# Designing a minibinder for a bacterial FeoA domain protein

Target, a bacterial FeoA domain protein: MNNNSNEKHEHMNSEEDSSSGSAFPLTFASEGQKVRIVALKGGRGFQERLISMGFNAGDEIEIVQSRQQGSVLVASEGGRYILGGGMAQKIMVVQI

Starting binder: PLSREELKRLIAEGYREAYGPDVRYVGDDDFDEDLLRDVRAFRRAAREARRLERAGRLRRAAGSPRNYRYYRAALRFLRRLRRQ

Computed backbone of the complex, before any changes:
Amino acid sequence: MNNNSNEKHEHMNSEEDSSSGSAFPLTFASEGQKVRIVALKGGRGFQERLISMGFNAGDEIEIVQSRQQGSVLVASEGGRYILGGGMAQKIMVVQI
Amino acid sequence: PLSREELKRLIAEGYREAYGPDVRYVGDDDFDEDLLRDVRAFRRAAREARRLERAGRLRRAAGSPRNYRYYRAALRFLRRLRRQ
């Protein structure tokens, strides 16, 4: 159970779109931002690998560092992971 | 010629040097594109780091110990890659 529901209310400029805003690829998330995964767009092998590491729809992750045109360092309950830029493009998230 | 597994290992080693041993590099089924992006990113960072190092400015230009470590890791990655 994630405990970030009050952050959704405080984070949005529009009350109607606090948690249901447009999903975007993880590559566009900013350092320090917290996001929730809404979809994994890759093939089955990609999805199964990420799910086994704790990256599933509904999971919350934090962007620790993001390199332009490079990999993204994220933090989750399972640890810290470097996701390649192509992989990050296949992980759809919403800001929380 | 460098196998996919050898390249993944070199990239993972670069990331561990840049961010510490507790970081996992996630390779995947469509990995050729991801591997090439990582190689390009390390090569770009190494090229920039070399330019800054020659000017005596690398540590200052990095702005933080973490960024300095990343530049250093990229330089070592490039040297390892060229030995292949």

All structures and binding changes here are computed predictions, not measurements.

## Mutant 1

Problem: The binder's Tyr19, in helix 1, lies against target Gln65, Leu73 and Ile82 and hydrogen-bonds to Arg67. Its loop residue Asp22 forms a salt bridge with target Arg80. Is p.Tyr19Phe with p.Asp22Asn a predicted upgrade or downgrade for binding?

Solution: A downgrade, so the starting design remains the baseline. The mutant cannot be placed reliably on the target. Losing the hydroxyl, the charge or both may be responsible.

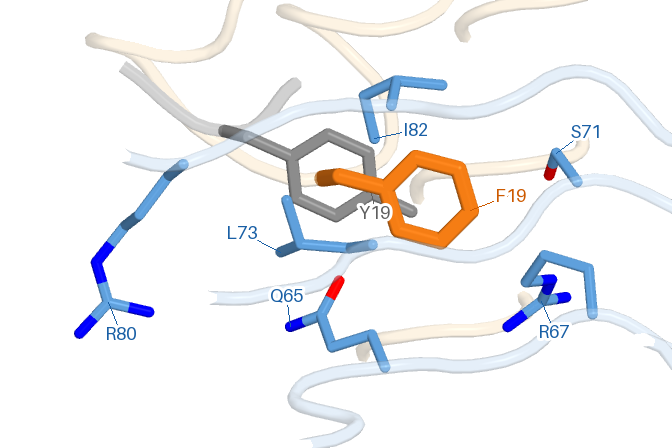
Binder p.Tyr19Phe near target Arg67, Leu73 and Ile82, with the old side chain gray, the new one orange and target residues blue. Throughout, dashed lines are the polar contacts of just the one model drawn; the discussion ignores those that don't recur across predictions.

## Mutant 2

Problem: Also in helix 1, Tyr15 rests on target Ser71 and Ile82, hydrogen-bonding to the serine, while Tyr19 covers Leu73 and Ile82. What are p.Tyr15Ser and p.Tyr19Asn likely to do to binding?

Solution: Likely diminish it greatly. No trustworthy binding arrangement emerges. Small polar side chains probably cannot cover this hydrophobic patch.

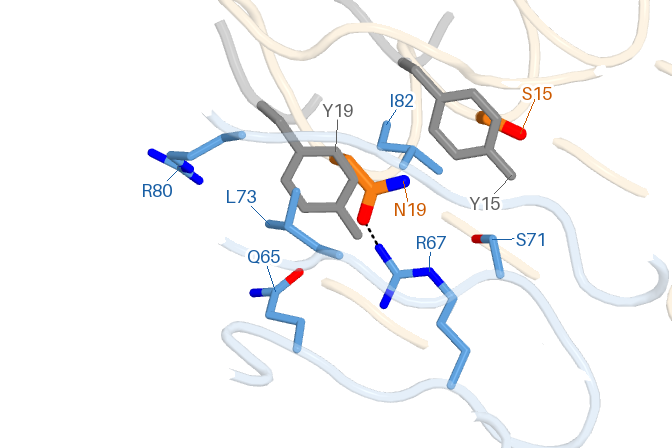
Binder p.Tyr15Ser and p.Tyr19Asn near target Ser71, Leu73 and Ile82.

## Mutant 3

Problem: In the binder's loop, Asp22 pairs with target Arg80, while Asp28 pairs with Arg49 and touches Met87. Explain whether p.Asp22Tyr with p.Asp28Met gains or loses predicted affinity.

Solution: It loses affinity. Neither new side chain finds a lasting partner, so the salt bridges seem to be given up for little, although binder Asp30 takes over target Arg49.

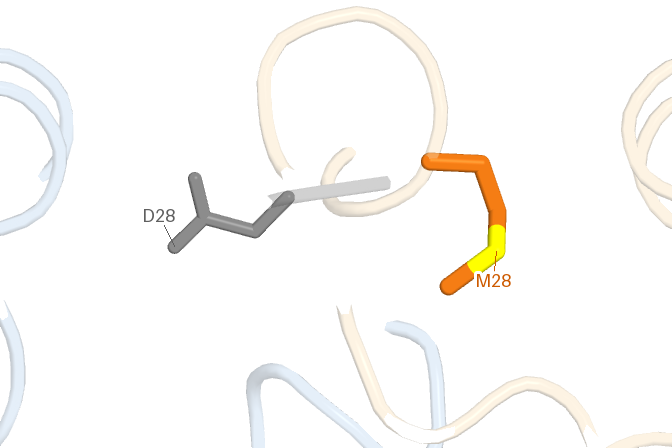
Binder p.Asp28Met, with the old binder laid onto the new pose and no target residue close enough to draw.

## Mutant 4

Problem: Asp28 contacts target Arg49 and Met87, and Arg37 in helix 2 leans on target Gly85. If we swap in p.Asp28Asn and p.Arg37Glu, is the binder predicted to hold on any differently?

Solution: Yes, far better, and this becomes the baseline. Asn28 settles against target Phe46 and Met87, while Glu37 has no persistent contact. A neutral amide may suit that nonpolar surface better than a charge, but either mutation could drive the gain. It comes despite binder Tyr15 and Tyr19 losing their hydrogen bonds.

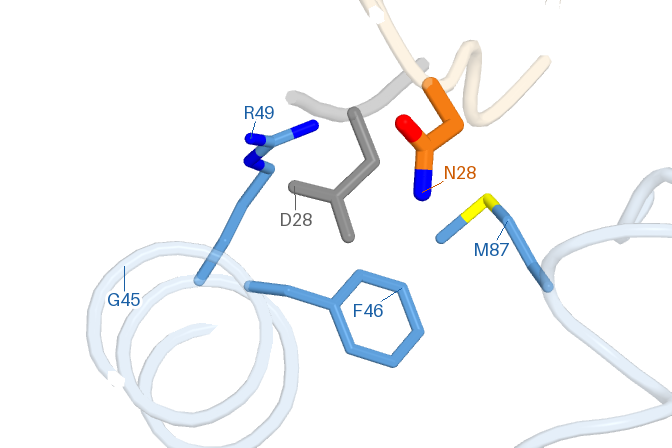
Binder p.Asp28Asn near target Phe46, Arg49 and Met87.

## Mutant 5

Problem: Asp34 in helix 2 sits against target Gly86, and Tyr70 in helix 4 against target Arg67. Is p.Asp34Gln with p.Tyr70Phe a predicted upgrade or downgrade?

Solution: A large downgrade. Gln34 touches target Met87 instead, and Phe70 stays on Arg67. Target Gly86 lies near the start of a helix, where a short acidic side chain often fits well, so Asp34 may be hard to replace. The missing hydroxyl could also matter.

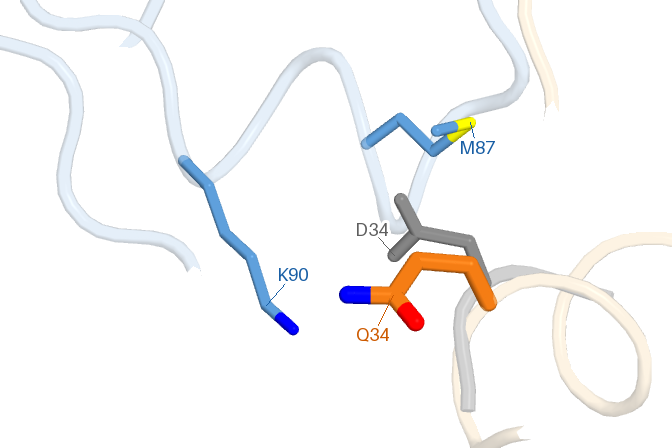
Binder p.Asp34Gln near target Met87 and Lys90, with the old binder laid onto the new pose.

## Mutant 6

Problem: Tyr19 spans target Gln65, Leu73 and Ile82, and Tyr70 rests on target Arg67. What are p.Tyr19Leu and p.Tyr70Phe likely to do to binding?

Solution: Likely diminish it sharply. Leu19 keeps only target Ile82, and Phe70 merely grazes Gln69. Hydrophobicity alone seems insufficient here, without tyrosine's reach and polar tip.

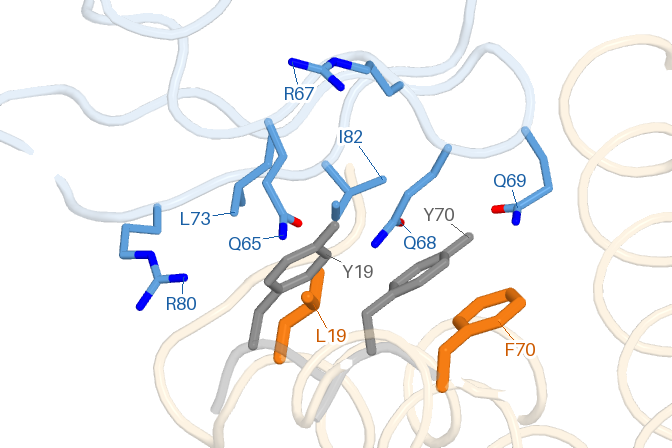
Binder p.Tyr19Leu and p.Tyr70Phe near target Arg67, Gln69, Leu73 and Ile82.

## Mutant 7

Problem: In helix 2, neither Glu37 nor Asp38 consistently touches the target. Explain whether p.Glu37Trp with p.Asp38Glu gains or loses predicted affinity.

Solution: It loses affinity. Trp37 spreads over target Gln69, Gly70, Gly85 and Gly86, and Glu38 hydrogen-bonds to the backbone of Gly85 and Gly86. These additions do not explain the loss, though binder Tyr19 does slip off target Gln65.

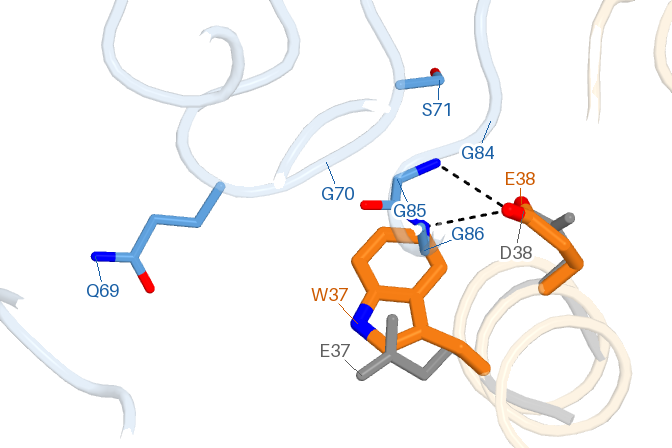
Binder p.Glu37Trp and p.Asp38Glu near target Gln69, Gly85 and Gly86, with the old binder laid onto the new pose.

## Mutant 8

Problem: Tyr15 touches target Ile82, and Asp34 touches target Gly86. With p.Tyr15Trp and p.Asp34Glu, is the binder predicted to hold on any differently?

Solution: Yes, it loses much of its hold. Trp15 reaches target Ser71, Ile82 and Gly84, while Glu34 adds Met87 and a salt bridge to Lys90. The contacts give no clear reason; perhaps the larger side chains fit less comfortably.

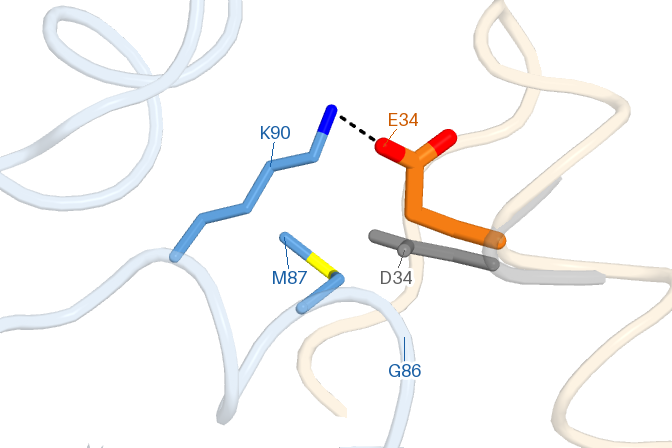
Binder p.Asp34Glu near target Gly86, Met87 and Lys90, with the old binder laid onto the new pose.

## Mutant 9

Problem: In the loop, Tyr25 lies on target Ile82. Val26 nestles among target Met53, Tyr81, Leu83 and Met87, and its backbone hydrogen-bonds to that of Ile82. Is p.Tyr25Phe with p.Val26Ile a predicted upgrade or downgrade?

Solution: A steep downgrade. Phe25 keeps its contact, and Ile26 extends to target Leu50 and Phe55. That pocket may be crowded, and binder Arg66 now approaches the like-charged target Arg80, but the cause is uncertain.

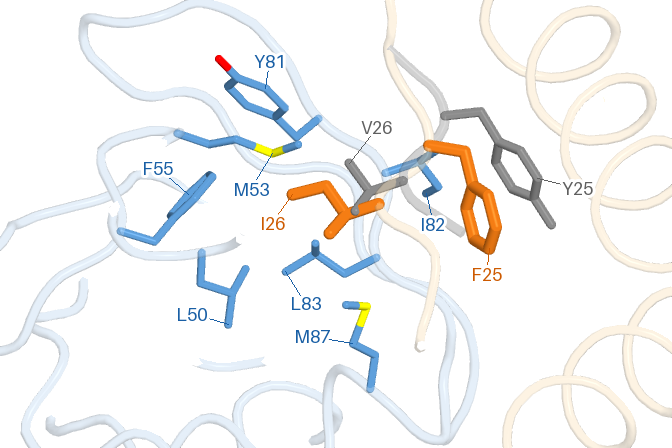
Binder p.Tyr25Phe and p.Val26Ile near target Leu50, Met53, Phe55 and Ile82.

## Mutant 10

Problem: Tyr15 rests on target Ile82, while Asp22 only brushes target Arg80. What are p.Tyr15Asn and p.Asp22Phe likely to do to binding?

Solution: Likely diminish it greatly. Asn15 hardly reaches target Ser71 and Ile82, and Phe22 finds no stable partner. New hydrogen bonds elsewhere apparently cannot compensate, perhaps because Ile82 is less well covered.

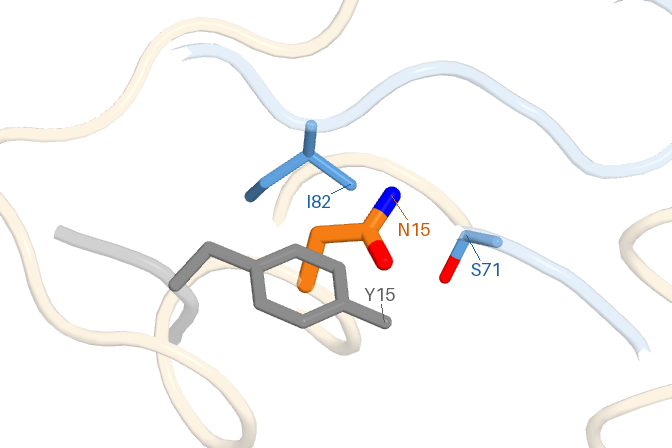
Binder p.Tyr15Asn near target Ser71 and Ile82.

## Mutant 11

Problem: Tyr19 and the loop's Val23 both contact target Leu73 and Ile82, with Tyr19 also reaching Gln65. Explain whether p.Tyr19Phe with p.Val23Thr gains or loses predicted affinity.

Solution: It loses a great deal. Phe19 preserves the packing, but Thr23 leaves target Leu73, and binder Asn67 loses its hydrogen bond to target Arg67. Threonine's hydroxyl may be unwelcome on this greasy patch, and tyrosine's may be missed.

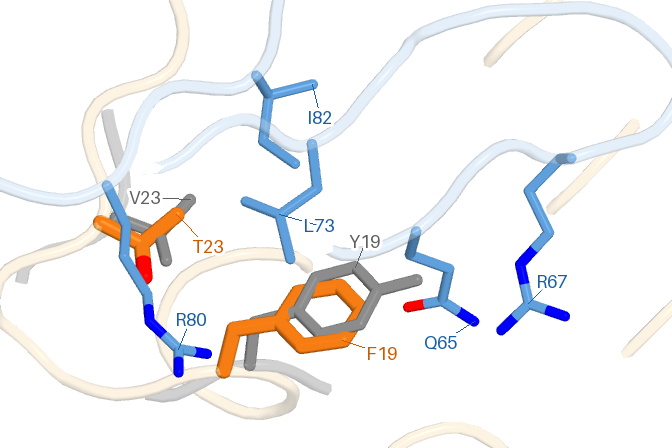
Binder p.Tyr19Phe and p.Val23Thr near target Arg67, Leu73 and Ile82.

## Mutant 12

Problem: Glu6 in helix 1 has no regular target contact. Val26 occupies the pocket at target Met53 and Leu83, pairing its backbone with Ile82. With p.Glu6Gln and p.Val26Pro, is the binder predicted to hold on any differently?

Solution: Yes, it holds on better and becomes the baseline. Proline lacks an amide hydrogen and gives up the backbone bond, but it meets target Leu50, Met53 and Leu83, and its carbonyl hydrogen-bonds to Arg49. Binder Tyr19 also regains its bond to target Arg67. The ring may stiffen the loop in a useful shape. Gln6 stays clear of the target, though its contribution cannot be excluded.

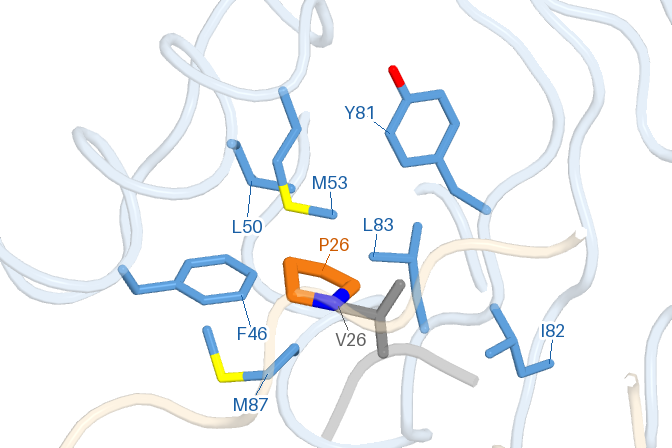
Binder p.Val26Pro near target Leu50, Met53 and Leu83.

## Mutant 13

Problem: Glu37 skims target Gln69 and Gly86, and Tyr70 lies against target Arg67. Is p.Glu37Tyr with p.Tyr70Met a predicted upgrade or downgrade?

Solution: A major downgrade. Tyr37 meets target Gly85, Gly86 and Gln89, while Met70 moves to Gln69. Binder Tyr19 also loses its bond to target Arg67, so the weaker engagement of that arginine may outweigh the added packing.

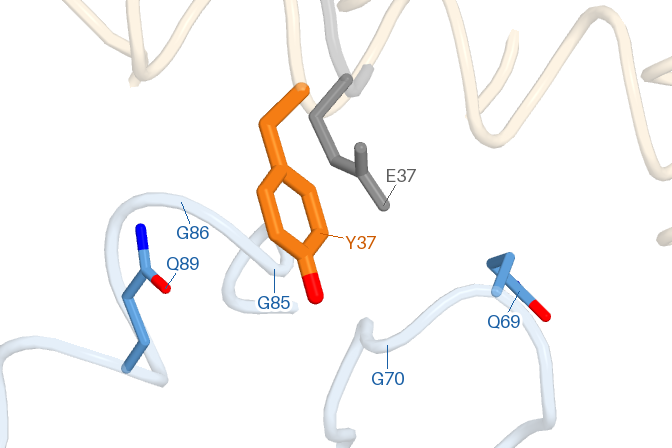
Binder p.Glu37Tyr near target Gly85, Gly86 and Gln89.

## Mutant 14

Problem: Pro26 engages target Arg49, Leu50, Met53 and Leu83, while Ala41 in helix 2 scarcely reaches target Gln69. What are p.Pro26Val and p.Ala41Phe likely to do to binding?

Solution: Likely diminish it substantially. Val26 restores the backbone bond to target Ile82, and Phe41 touches Gly70, but binder Tyr19 loses target Arg67 and binder Val23 loses target Arg80 and Tyr81. This fits a preference for proline, although the bulky phenylalanine could also be responsible.

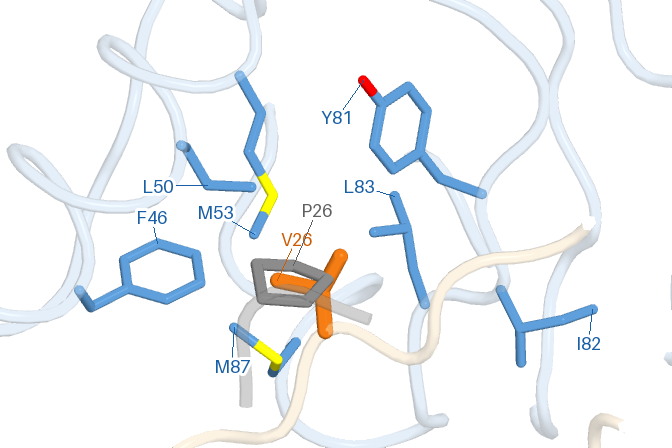
Binder p.Pro26Val near target Met53, Ile82 and Leu83.

## Mutant 15

Problem: Tyr19 hydrogen-bonds to target Arg67 and covers Leu73 and Ile82, while Pro26 sits on target Leu50, Met53 and Leu83. Explain whether p.Tyr19Phe with p.Pro26Glu gains or loses predicted affinity.

Solution: It loses heavily. Phe19 still packs but cannot make the hydroxyl's bond, and Glu26 keeps no lasting contact. A carboxylate probably prefers water to the hydrophobic pocket, and new salt bridges elsewhere do not make up the difference.

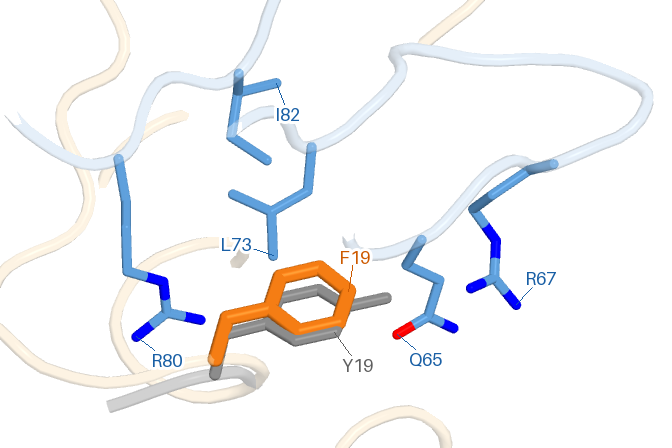
Binder p.Tyr19Phe near target Arg67, Leu73 and Ile82, with the old binder laid onto the new pose.

## Mutant 16

Problem: The loop's Arg24 lies on target Met53 and Tyr81, hydrogen-bonds to Gly78 and Tyr81, and pairs its backbone with Arg80 and Ile82. Pro26 occupies the adjacent pocket. With p.Arg24Asp and p.Pro26Asp, is the binder predicted to hold on any differently?

Solution: Yes, its hold is far weaker. Asp24 keeps the backbone pairing and touches target Tyr81 but loses arginine's other contacts, and Asp26 retains only Met53. Short, charged side chains seem poorly matched to this largely nonpolar surface.

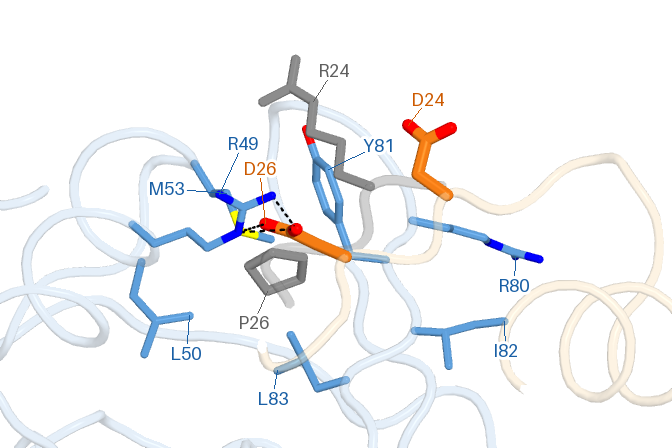
Binder p.Arg24Asp and p.Pro26Asp near target Met53, Tyr81 and Leu83.

## Mutant 17

Problem: The loop's Asp29 touches target Met87 and forms a salt bridge with Lys90. Asn67 in helix 4 hydrogen-bonds to target Gln65 and Arg67. Is p.Asp29Glu with p.Asn67Gln a predicted upgrade or downgrade?

Solution: A downgrade. Glu29 only grazes target Arg49, and Gln67 keeps just the bond to Arg67. The chemistry is conserved, so the extra length probably misplaces the polar groups.

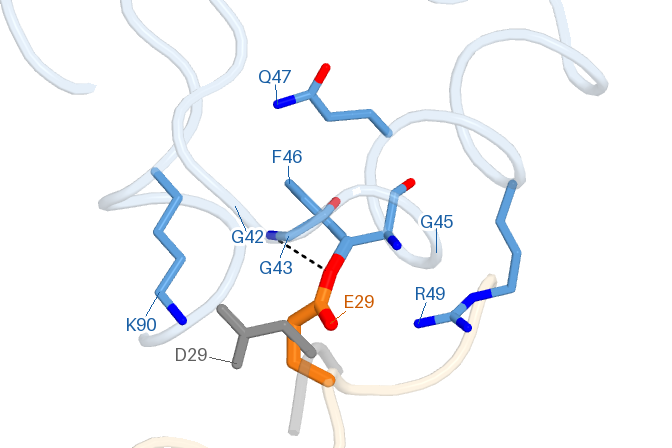
Binder p.Asp29Glu near target Phe46, Arg49 and Lys90.

## Mutant 18

Problem: Tyr19 engages target Arg67, Leu73 and Ile82. Asn28 touches target Met87 and hydrogen-bonds through its backbone to Arg49. What are p.Tyr19Leu and p.Asn28Trp likely to do to binding?

Solution: Likely diminish it severely. Leu19 keeps only target Leu73, and Trp28 lies against Arg49 and Met87. The binder shifts position, and its Pro26 leaves target Leu50. A smaller anchor in helix 1 and extra bulk in the loop may together unseat it.

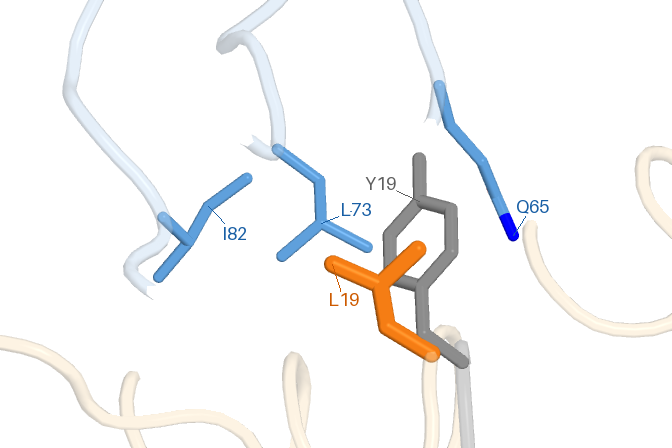
Binder p.Tyr19Leu near target Gln65, Leu73 and Ile82, with the old binder laid onto the new pose.

## What this target wants

The best design is mutant 12, which carries p.Glu6Gln, p.Val26Pro, p.Asp28Asn and p.Arg37Glu. It is predicted to bind far better than the starting design, with a confidently modelled interface.

Final binder: PLSREQLKRLIAEGYREAYGPDVRYPGNDDFDEDLLEDVRAFRRAAREARRLERAGRLRRAAGSPRNYRYYRAALRFLRRLRRQ

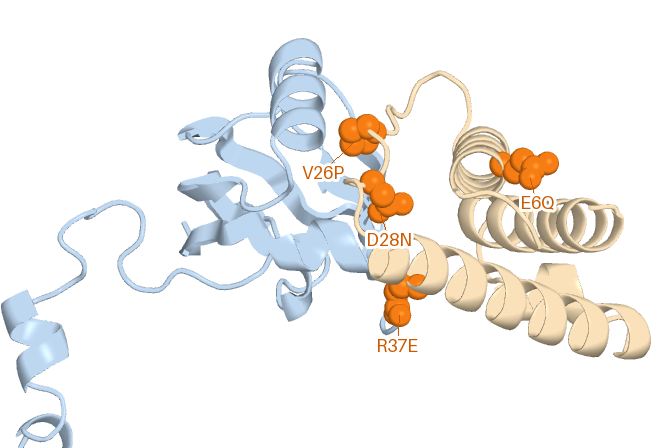
The final complex, with the target pale blue, the binder pale orange and the side chains that differ from the start as orange spheres.

Because the mutations come in pairs, preferences at single positions are inferences. The predictions favor binder Tyr15, Tyr19, Val23 and Tyr25 over the hydrophobic patch around target Ile82 and Leu73, with Tyr19's hydroxyl reaching Arg67. In the binder's loop, they favor a long Arg24 along target Tyr81, a compact, nonpolar Pro26 against Leu50, Met53 and Leu83, and a small, neutral Asn28 beside Met87. At the edges, they favor short acidic side chains at binder positions 29 and 34 near target Lys90, and binder Asn67 and Tyr70 at target Arg67.

They disfavor replacing the interface tyrosines, putting a negative charge at binder position 26, lengthening well-placed polar side chains, and adding aromatic bulk at binder positions 28, 37 or 41. On this target, extra contacts alone do not ensure better predicted binding.